# Tuning a minibinder against a Micromonosporaceae methyltransferase

The starting design is a 64-residue minibinder set against methylated-DNA--[protein]-cysteine S-methyltransferase from a Micromonosporaceae bacterium. All structures and effects on binding described here come from prediction, not from lab measurement.

Target: MINDYFDGDISAINAIQVRQPGAHFSQAAWKAMKKVKAGSVISYGELAERAGSPAAVRAAGSACAKNAIVLVVPCHRIVKTGGALGNYAYGLHKKEWLLRHEGAL

Starting binder: NPPIDVEITIEGNYYHAKTVDDLARFFIRELAKEVGKEKVKERMKKIPGMDDEVVDRLVDEYFQ

This is the structural model for those sequences.
């Protein structure tokens, strides 16, 4: 499954089930993130809306930062309005690589 | 080595990662099923949230 993702079968990892602790809003945001298809991005505002609180844009950003299971819960598919990737402590270049690999860039 | 609490089910197999290093070891093991050490390092370095120096160390340990 993980090798299939890198070999170009991007959706292969969608069947991996994950659970991580978090507040109710964070859980809703991670669930909504998993529904964002490879090759697509949504904004932090759109994520907040899909998580059930359209005004909670800062909380949507926090949910992305708190996501421990990267790649499988695709927080890299969440971007700023207008398409800017934002700042990541562990590498904006890695986020960009994943998005290019998935065909979203 | 920050504490986390991630539960993963893949093809009926269960993994519990209690640290970021545990999570990295999960990815390394899955990648190592089909590709060698240098390709595992290359792919691991595309995954956000993992320090490249830590990746090198953990991959070296796995293939030792």
């Amino acid at each position: 499954m993980i090798n299939d993702y890198f070999d170009g079968d991007i959706s292969a990892i969608n069947a991996i089930q994950v659970r991580q602790p978090g507040a109710h809003f964070s859980q809703a945001a991670w669930k909504a993130m998993k529904k964002v298809k490879a090759g697509s991005v949504i904004s932090y505002g759109e994520l907040a809306e899909r998580a059930g609180s359209p005004a909670a844009v800062r909380a949507a950003g926090s949910a992305c930062a708190k996501n421990a299971i990267v790649l499988v819960v695709p927080c890299h598919r969440i971007v700023k309005t207008g398409g800017a990737l934002g700042n990541y402590a562990y590498g904006l270049h890695k986020k960009e690589w994943l998005l290019r690999h998935e065909g979203a860039l | 080595n920050p504490p986390i609490d991630v539960e993963i089910t893949i093809e009926g197999n269960y993994y519990h990662a209690k640290t970021v290093d545990d999570l990295a070891r999960f990815f390394i093991r899955e990648l190592a099923k089909e590709v060698g050490k240098e390709k595992v390092k290359e792919r691991m370095k595309k995954i956000p949230g993992m320090d490249d120096e830590v990746v090198d160390r953990l991959v070296d340990e796995y293939f030792q």

The binder's first strand pairs with target Q17 and R19, and its first helix lies on target I2, N3 and F6. Its second helix and the following loop reach target L71, K94 and W97. Mutated positions always belong to the binder.

## The paired strand and neighboring helices

The first candidate changes T to P at position 9, E to A at 11 and F to L at 27. T9 shares a backbone hydrogen bond with target Q17, E11 touches target M1, and F27 rests on target I2 and I69. The modelled interface deteriorates sharply. P9 touches target I16 and Q17 without that bond, A11 has no steady contact, and L27 keeps only I2. Proline lacks an amide hydrogen, so disrupted strand pairing is a plausible contributor.

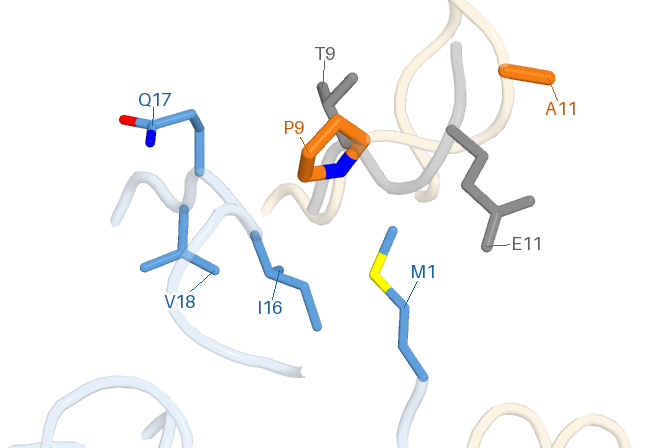
Binder T9P and E11A beside target M1, I16, Q17 and V18, with old side chains gray, new ones orange and target residues blue. Each close-up shows one of several predicted models, with close polar atoms joined by dashes; the text goes by what most predictions agree on, which may be fewer bonds.

Next come T to V at position 9 and E to G at 11, again facing target Q17 and M1. The modelled interface is essentially unchanged. V9 keeps the backbone bond while G11 only grazes M1, suggesting that the E11 side chain adds little.

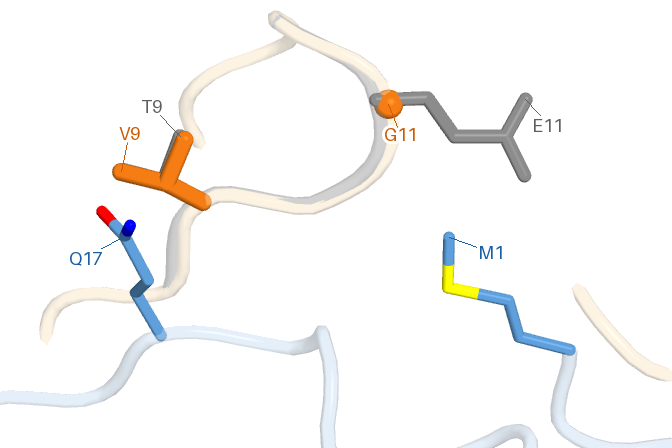
Binder T9V and E11G with target M1 and Q17.

Another candidate has I to L at position 8, F to W at 27 and R to I at 43. I8 sits on target V18, and F27 on I2 and I69. R43 touches target F6, hydrogen-bonds to N3 and forms a salt bridge with D7. There is a large deterioration in the modelled interface. L8 retains V18, W27 trades I69 for I16, and I43 touches N3 and F6 without either polar link. Losing those links may matter, though it is not tested alone.

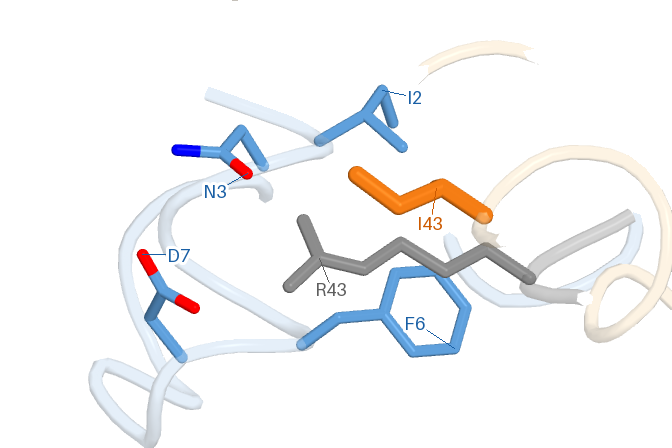
Binder R43I with target I2, N3, F6 and D7.

V to T at position 6 is paired with M to D at 50. V6 leans on target I69, and M50 has a backbone hydrogen bond with target K94. The modelled interface deteriorates badly, and the binder can no longer be placed with confidence. Both mutations make nonpolar positions polar, but there are no reliable contacts to explain the result.

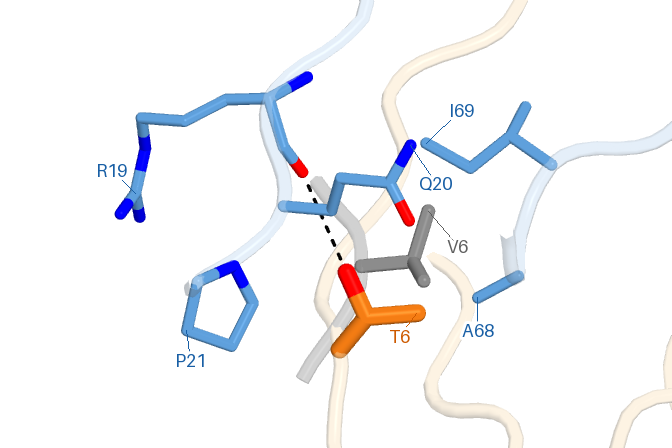
Binder V6T near target R19, Q20, P21, A68 and I69.

The following candidate takes I to L at position 10, E to Y at 11 and L to M at 31. I10 covers target M1 and I16, E11 meets M1, and L31 contacts I2, N3 and F6. Here the modelled interface deteriorates. All three replacements keep their partners, so the cause is unclear, although binder E30 loses its hydrogen bond to target N3.

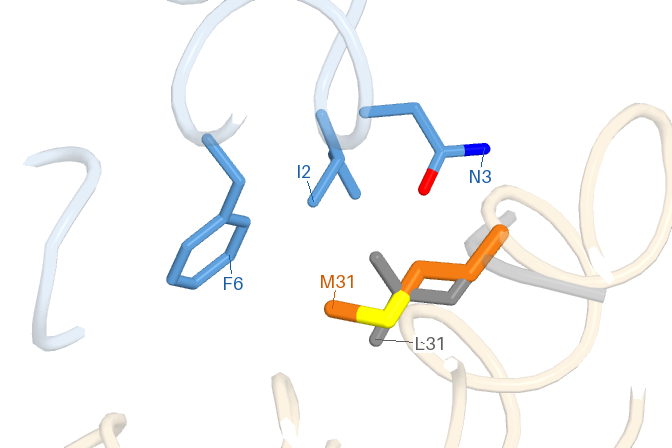
Binder L31M against target I2, N3 and F6.

D to H at position 5 comes with E to S at 30 and K to Q at 46. The original residues touch target P21, I2 and N3, and F6 and W97, respectively. The result is a deterioration of the modelled interface. Those contacts all persist and offer no explanation.

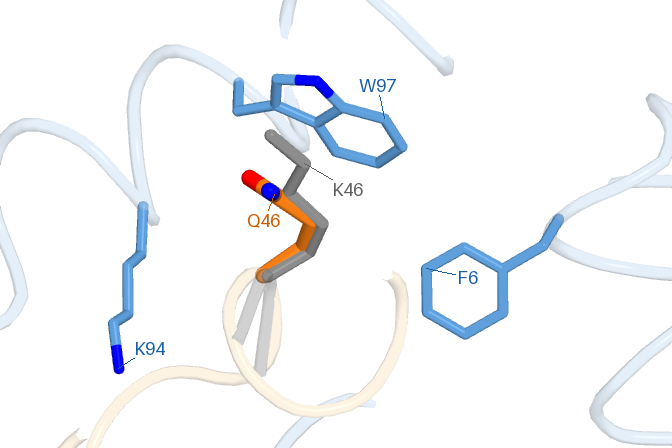
Binder K46Q with target F6, K94 and W97.

Then come D to N at position 5, V to G at 6 and A to L at 17. D5 touches target P21 and V6 touches I69, while A17 has no steady partner. The modelled interface improves, making this the running best. N5 and G6 only brush the target, but binder I8 moves from target V18 to I69, which L17 also grazes. Binder F27 gains target L71 and V72. Removing the valine may let the nonpolar surfaces settle differently.

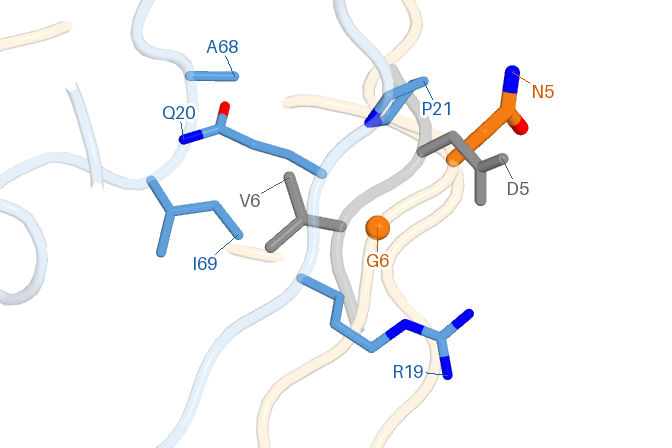
Binder V6G and D5N near target R19, Q20, P21, A68 and I69.

On that background go T to V at position 9 (paired with target Q17), I to M at 10 (on M1 and I16) and L to M at 31 (on I2, N3 and F6). The modelled interface improves, and all three are carried forward. Contacts change little: M31 packs less against N3, and binder I4 gains target I69. Flexible methionines may fit better, but M31 also appeared in a losing candidate and V9 in a neutral one, so no mutation earns sole credit.

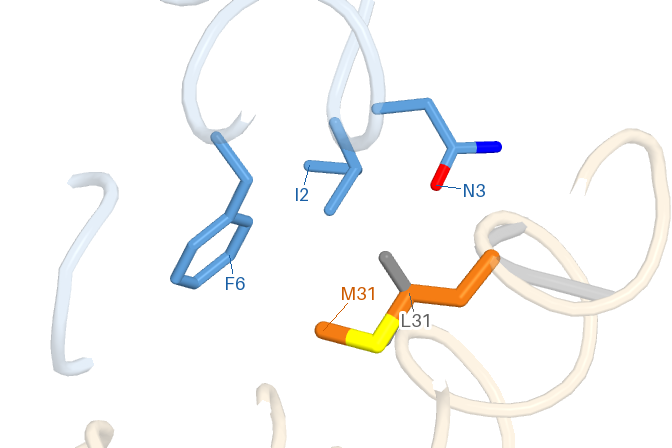
Binder L31M with target I2, N3 and F6.

## The strand, first helix and loop near target Y90

The next set is N to M at position 5, V to I at 9 and P to W at 48. N5 skims target P21, V9 pairs with Q17, and P48 rests on L98. The modelled interface deteriorates steeply. M5 reaches target A68, I9 stays paired, and W48 lies on V70 and Y90. Binder I4 loses target A68 and I69, and binder K46 loses F6, so the bulky tryptophan may be shifting the binder.

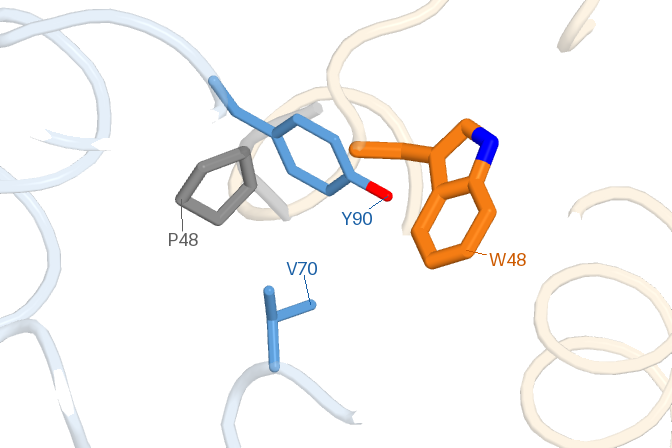
Binder P48W by target V70 and Y90, with the old binder overlaid on the new pose.

V to M at position 9 joins M to R at 31, replacing residues that pair with target Q17 and cover I2 and F6. A large deterioration of the modelled interface follows. M9 adds packing on target Q17 and V18, and R31 keeps its partners, but binder I47 loses target L71. A charge in this largely nonpolar patch is a likely cost.

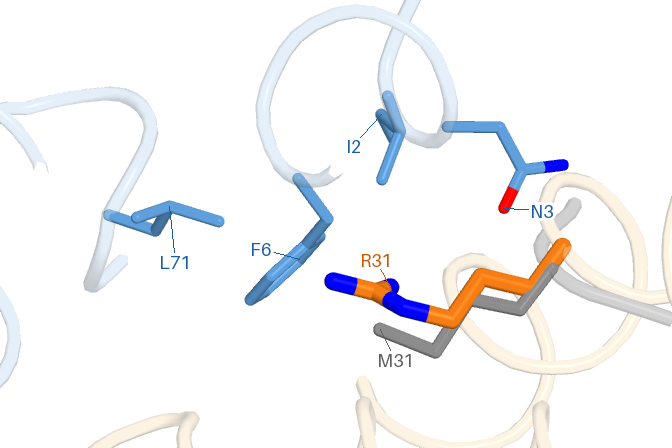
Binder M31R with target I2, N3, F6 and L71.

Now I to F at position 4 and I to W at 8 accompany P to E at 48. Both isoleucines touch target I69, I4 also touches A68, and P48 meets L98. The modelled interface deteriorates. F4 loses steady contact, W8 just reaches target V18, and E48 turns to H76 and K95. The strand's backbone bonds to target Q17 and R19 vanish, perhaps because the rings are too large.

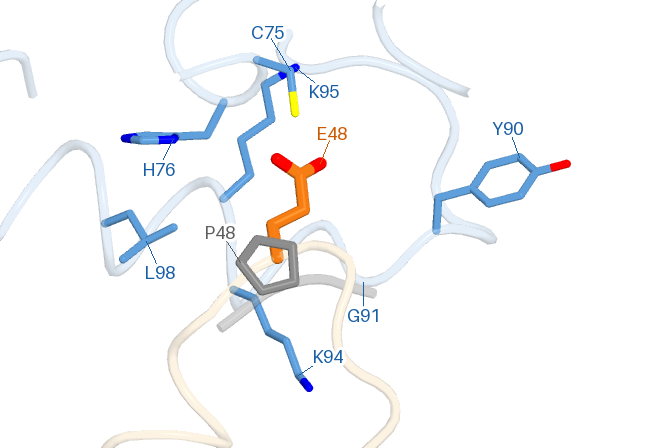
Binder P48E among target C75, H76, Y90, G91, K94, K95 and L98.

A further candidate carries E to K at position 11, E to R at 30 and I to V at 47. E11 touches target M1, E30 meets I2 and N3, and I47 sits on V70 and L71. With these, the modelled interface deteriorates. Each replacement makes only glancing contact, and the shorter valine may underfill its site.

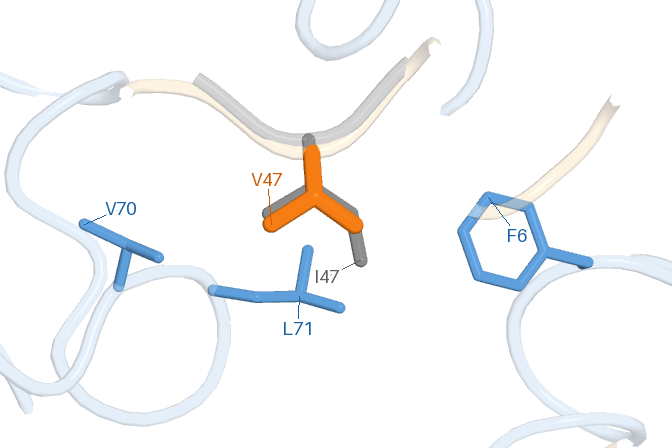
Binder I47V with target F6, V70 and L71.

K to R at positions 45 and 46 alters residues that brush target K94 and lie on F6 and W97, respectively. The modelled interface holds about level, and the running best stays. The arginines keep the same contacts, consistent with their similar charge and long stems.

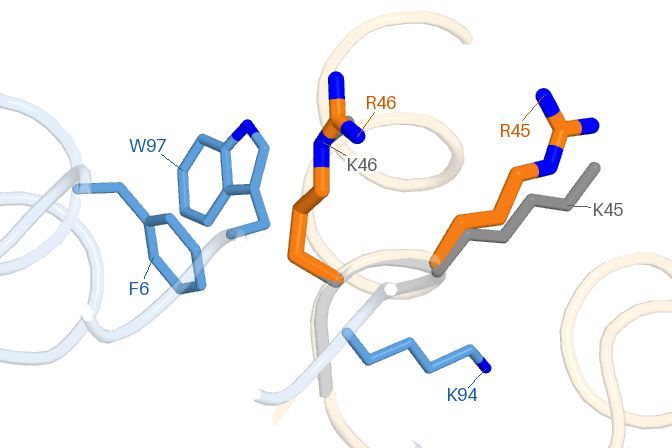
Binder K46R and K45R near target F6, K94 and W97.

G to K at position 49 is combined with D to S at 51. G49 has no steady contact, and D51 grazes target Y90. The modelled interface improves, so both enter the running best. S51 makes no lasting contact, whereas K49 packs against target V70 and Y90 and hydrogen-bonds to the backbone of C64, A65 and N67. Its amine probably suits the carbonyls at that helix end, though the two mutations are not separated.

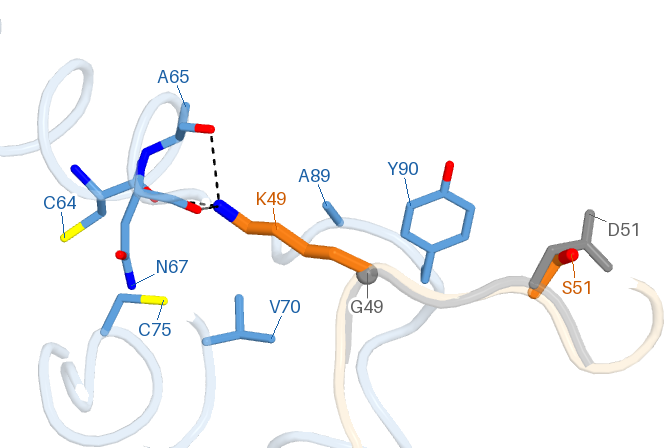
Binder G49K and D51S near target C64, A65, N67, V70, C75, A89 and Y90.

Next are M to E at position 10, F to L at 27 and I to F at 47. M10 covers target M1 and I16, F27 spans I2, L71 and V72, and I47 contacts L71 and K94. The modelled interface deteriorates greatly. F47 adds target F6, but E10 loses steady contact and L27 retains only I2. Lost nonpolar packing is the likely problem.

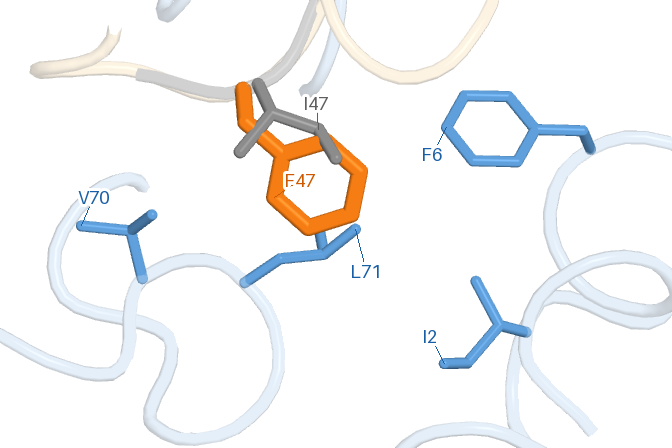
Binder I47F with target I2, F6, V70 and L71.

V to H at position 9 and M to V at 10 arrive with S to F at 51. V9 pairs with target Q17, M10 lies on M1 and I16, and S51 has no steady partner. The modelled interface deteriorates. H9 stays paired, V10 keeps both neighbors, and F51 skims target Y90, leaving no obvious cause.

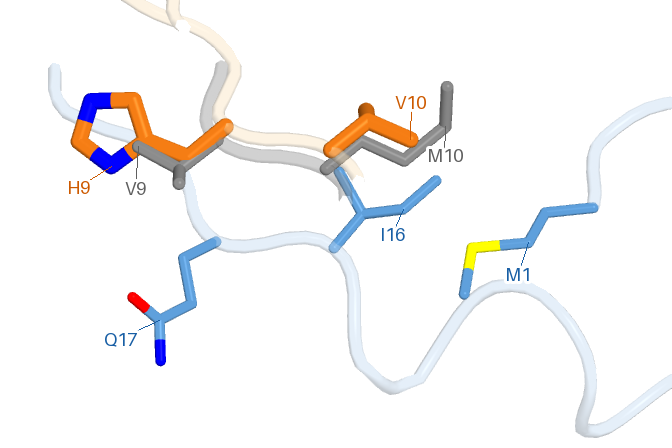
Binder V9H and M10V with target M1, I16 and Q17.

## What the target wants

The best design carries N5, G6, V9, M10, L17, M31, K49 and S51. Its modelled interface is confidently placed and greatly improved over the start.

Final binder: NPPINGEIVMEGNYYHLKTVDDLARFFIREMAKEVGKEKVKERMKKIPKMSDEVVDRLVDEYFQ

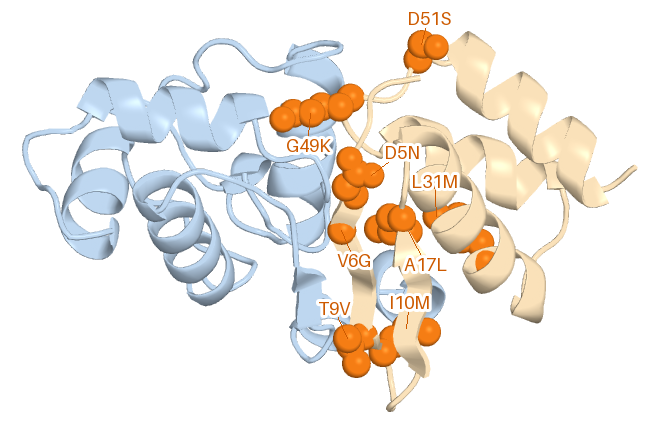
The final complex, with the target pale blue, the binder pale orange and side chains that differ from the start as orange spheres.

The predictions favor a binder strand paired with target Q17 and R19, with valine or threonine at position 9 and a salt bridge from binder E7 to R19. They favor aliphatic residues at binder positions 4, 8 and 17 around target I69, methionines at 10 and 31, and phenylalanine at 27 spanning target I2, L71 and V72.

Farther along the binder, they favor R43 facing target D7, lysine or arginine at 46 over target F6 and W97, and I47 and P48 in the loop. Binder K49 supplies a long, positive side chain for the backbone around target C64 to N67.

They disfavor candidates with proline at binder position 9, charges at 10, 31 or 50, large rings at 4, 8 or 48, or leucine or tryptophan at 27. Because these mutations came in groups, each preference is an inference.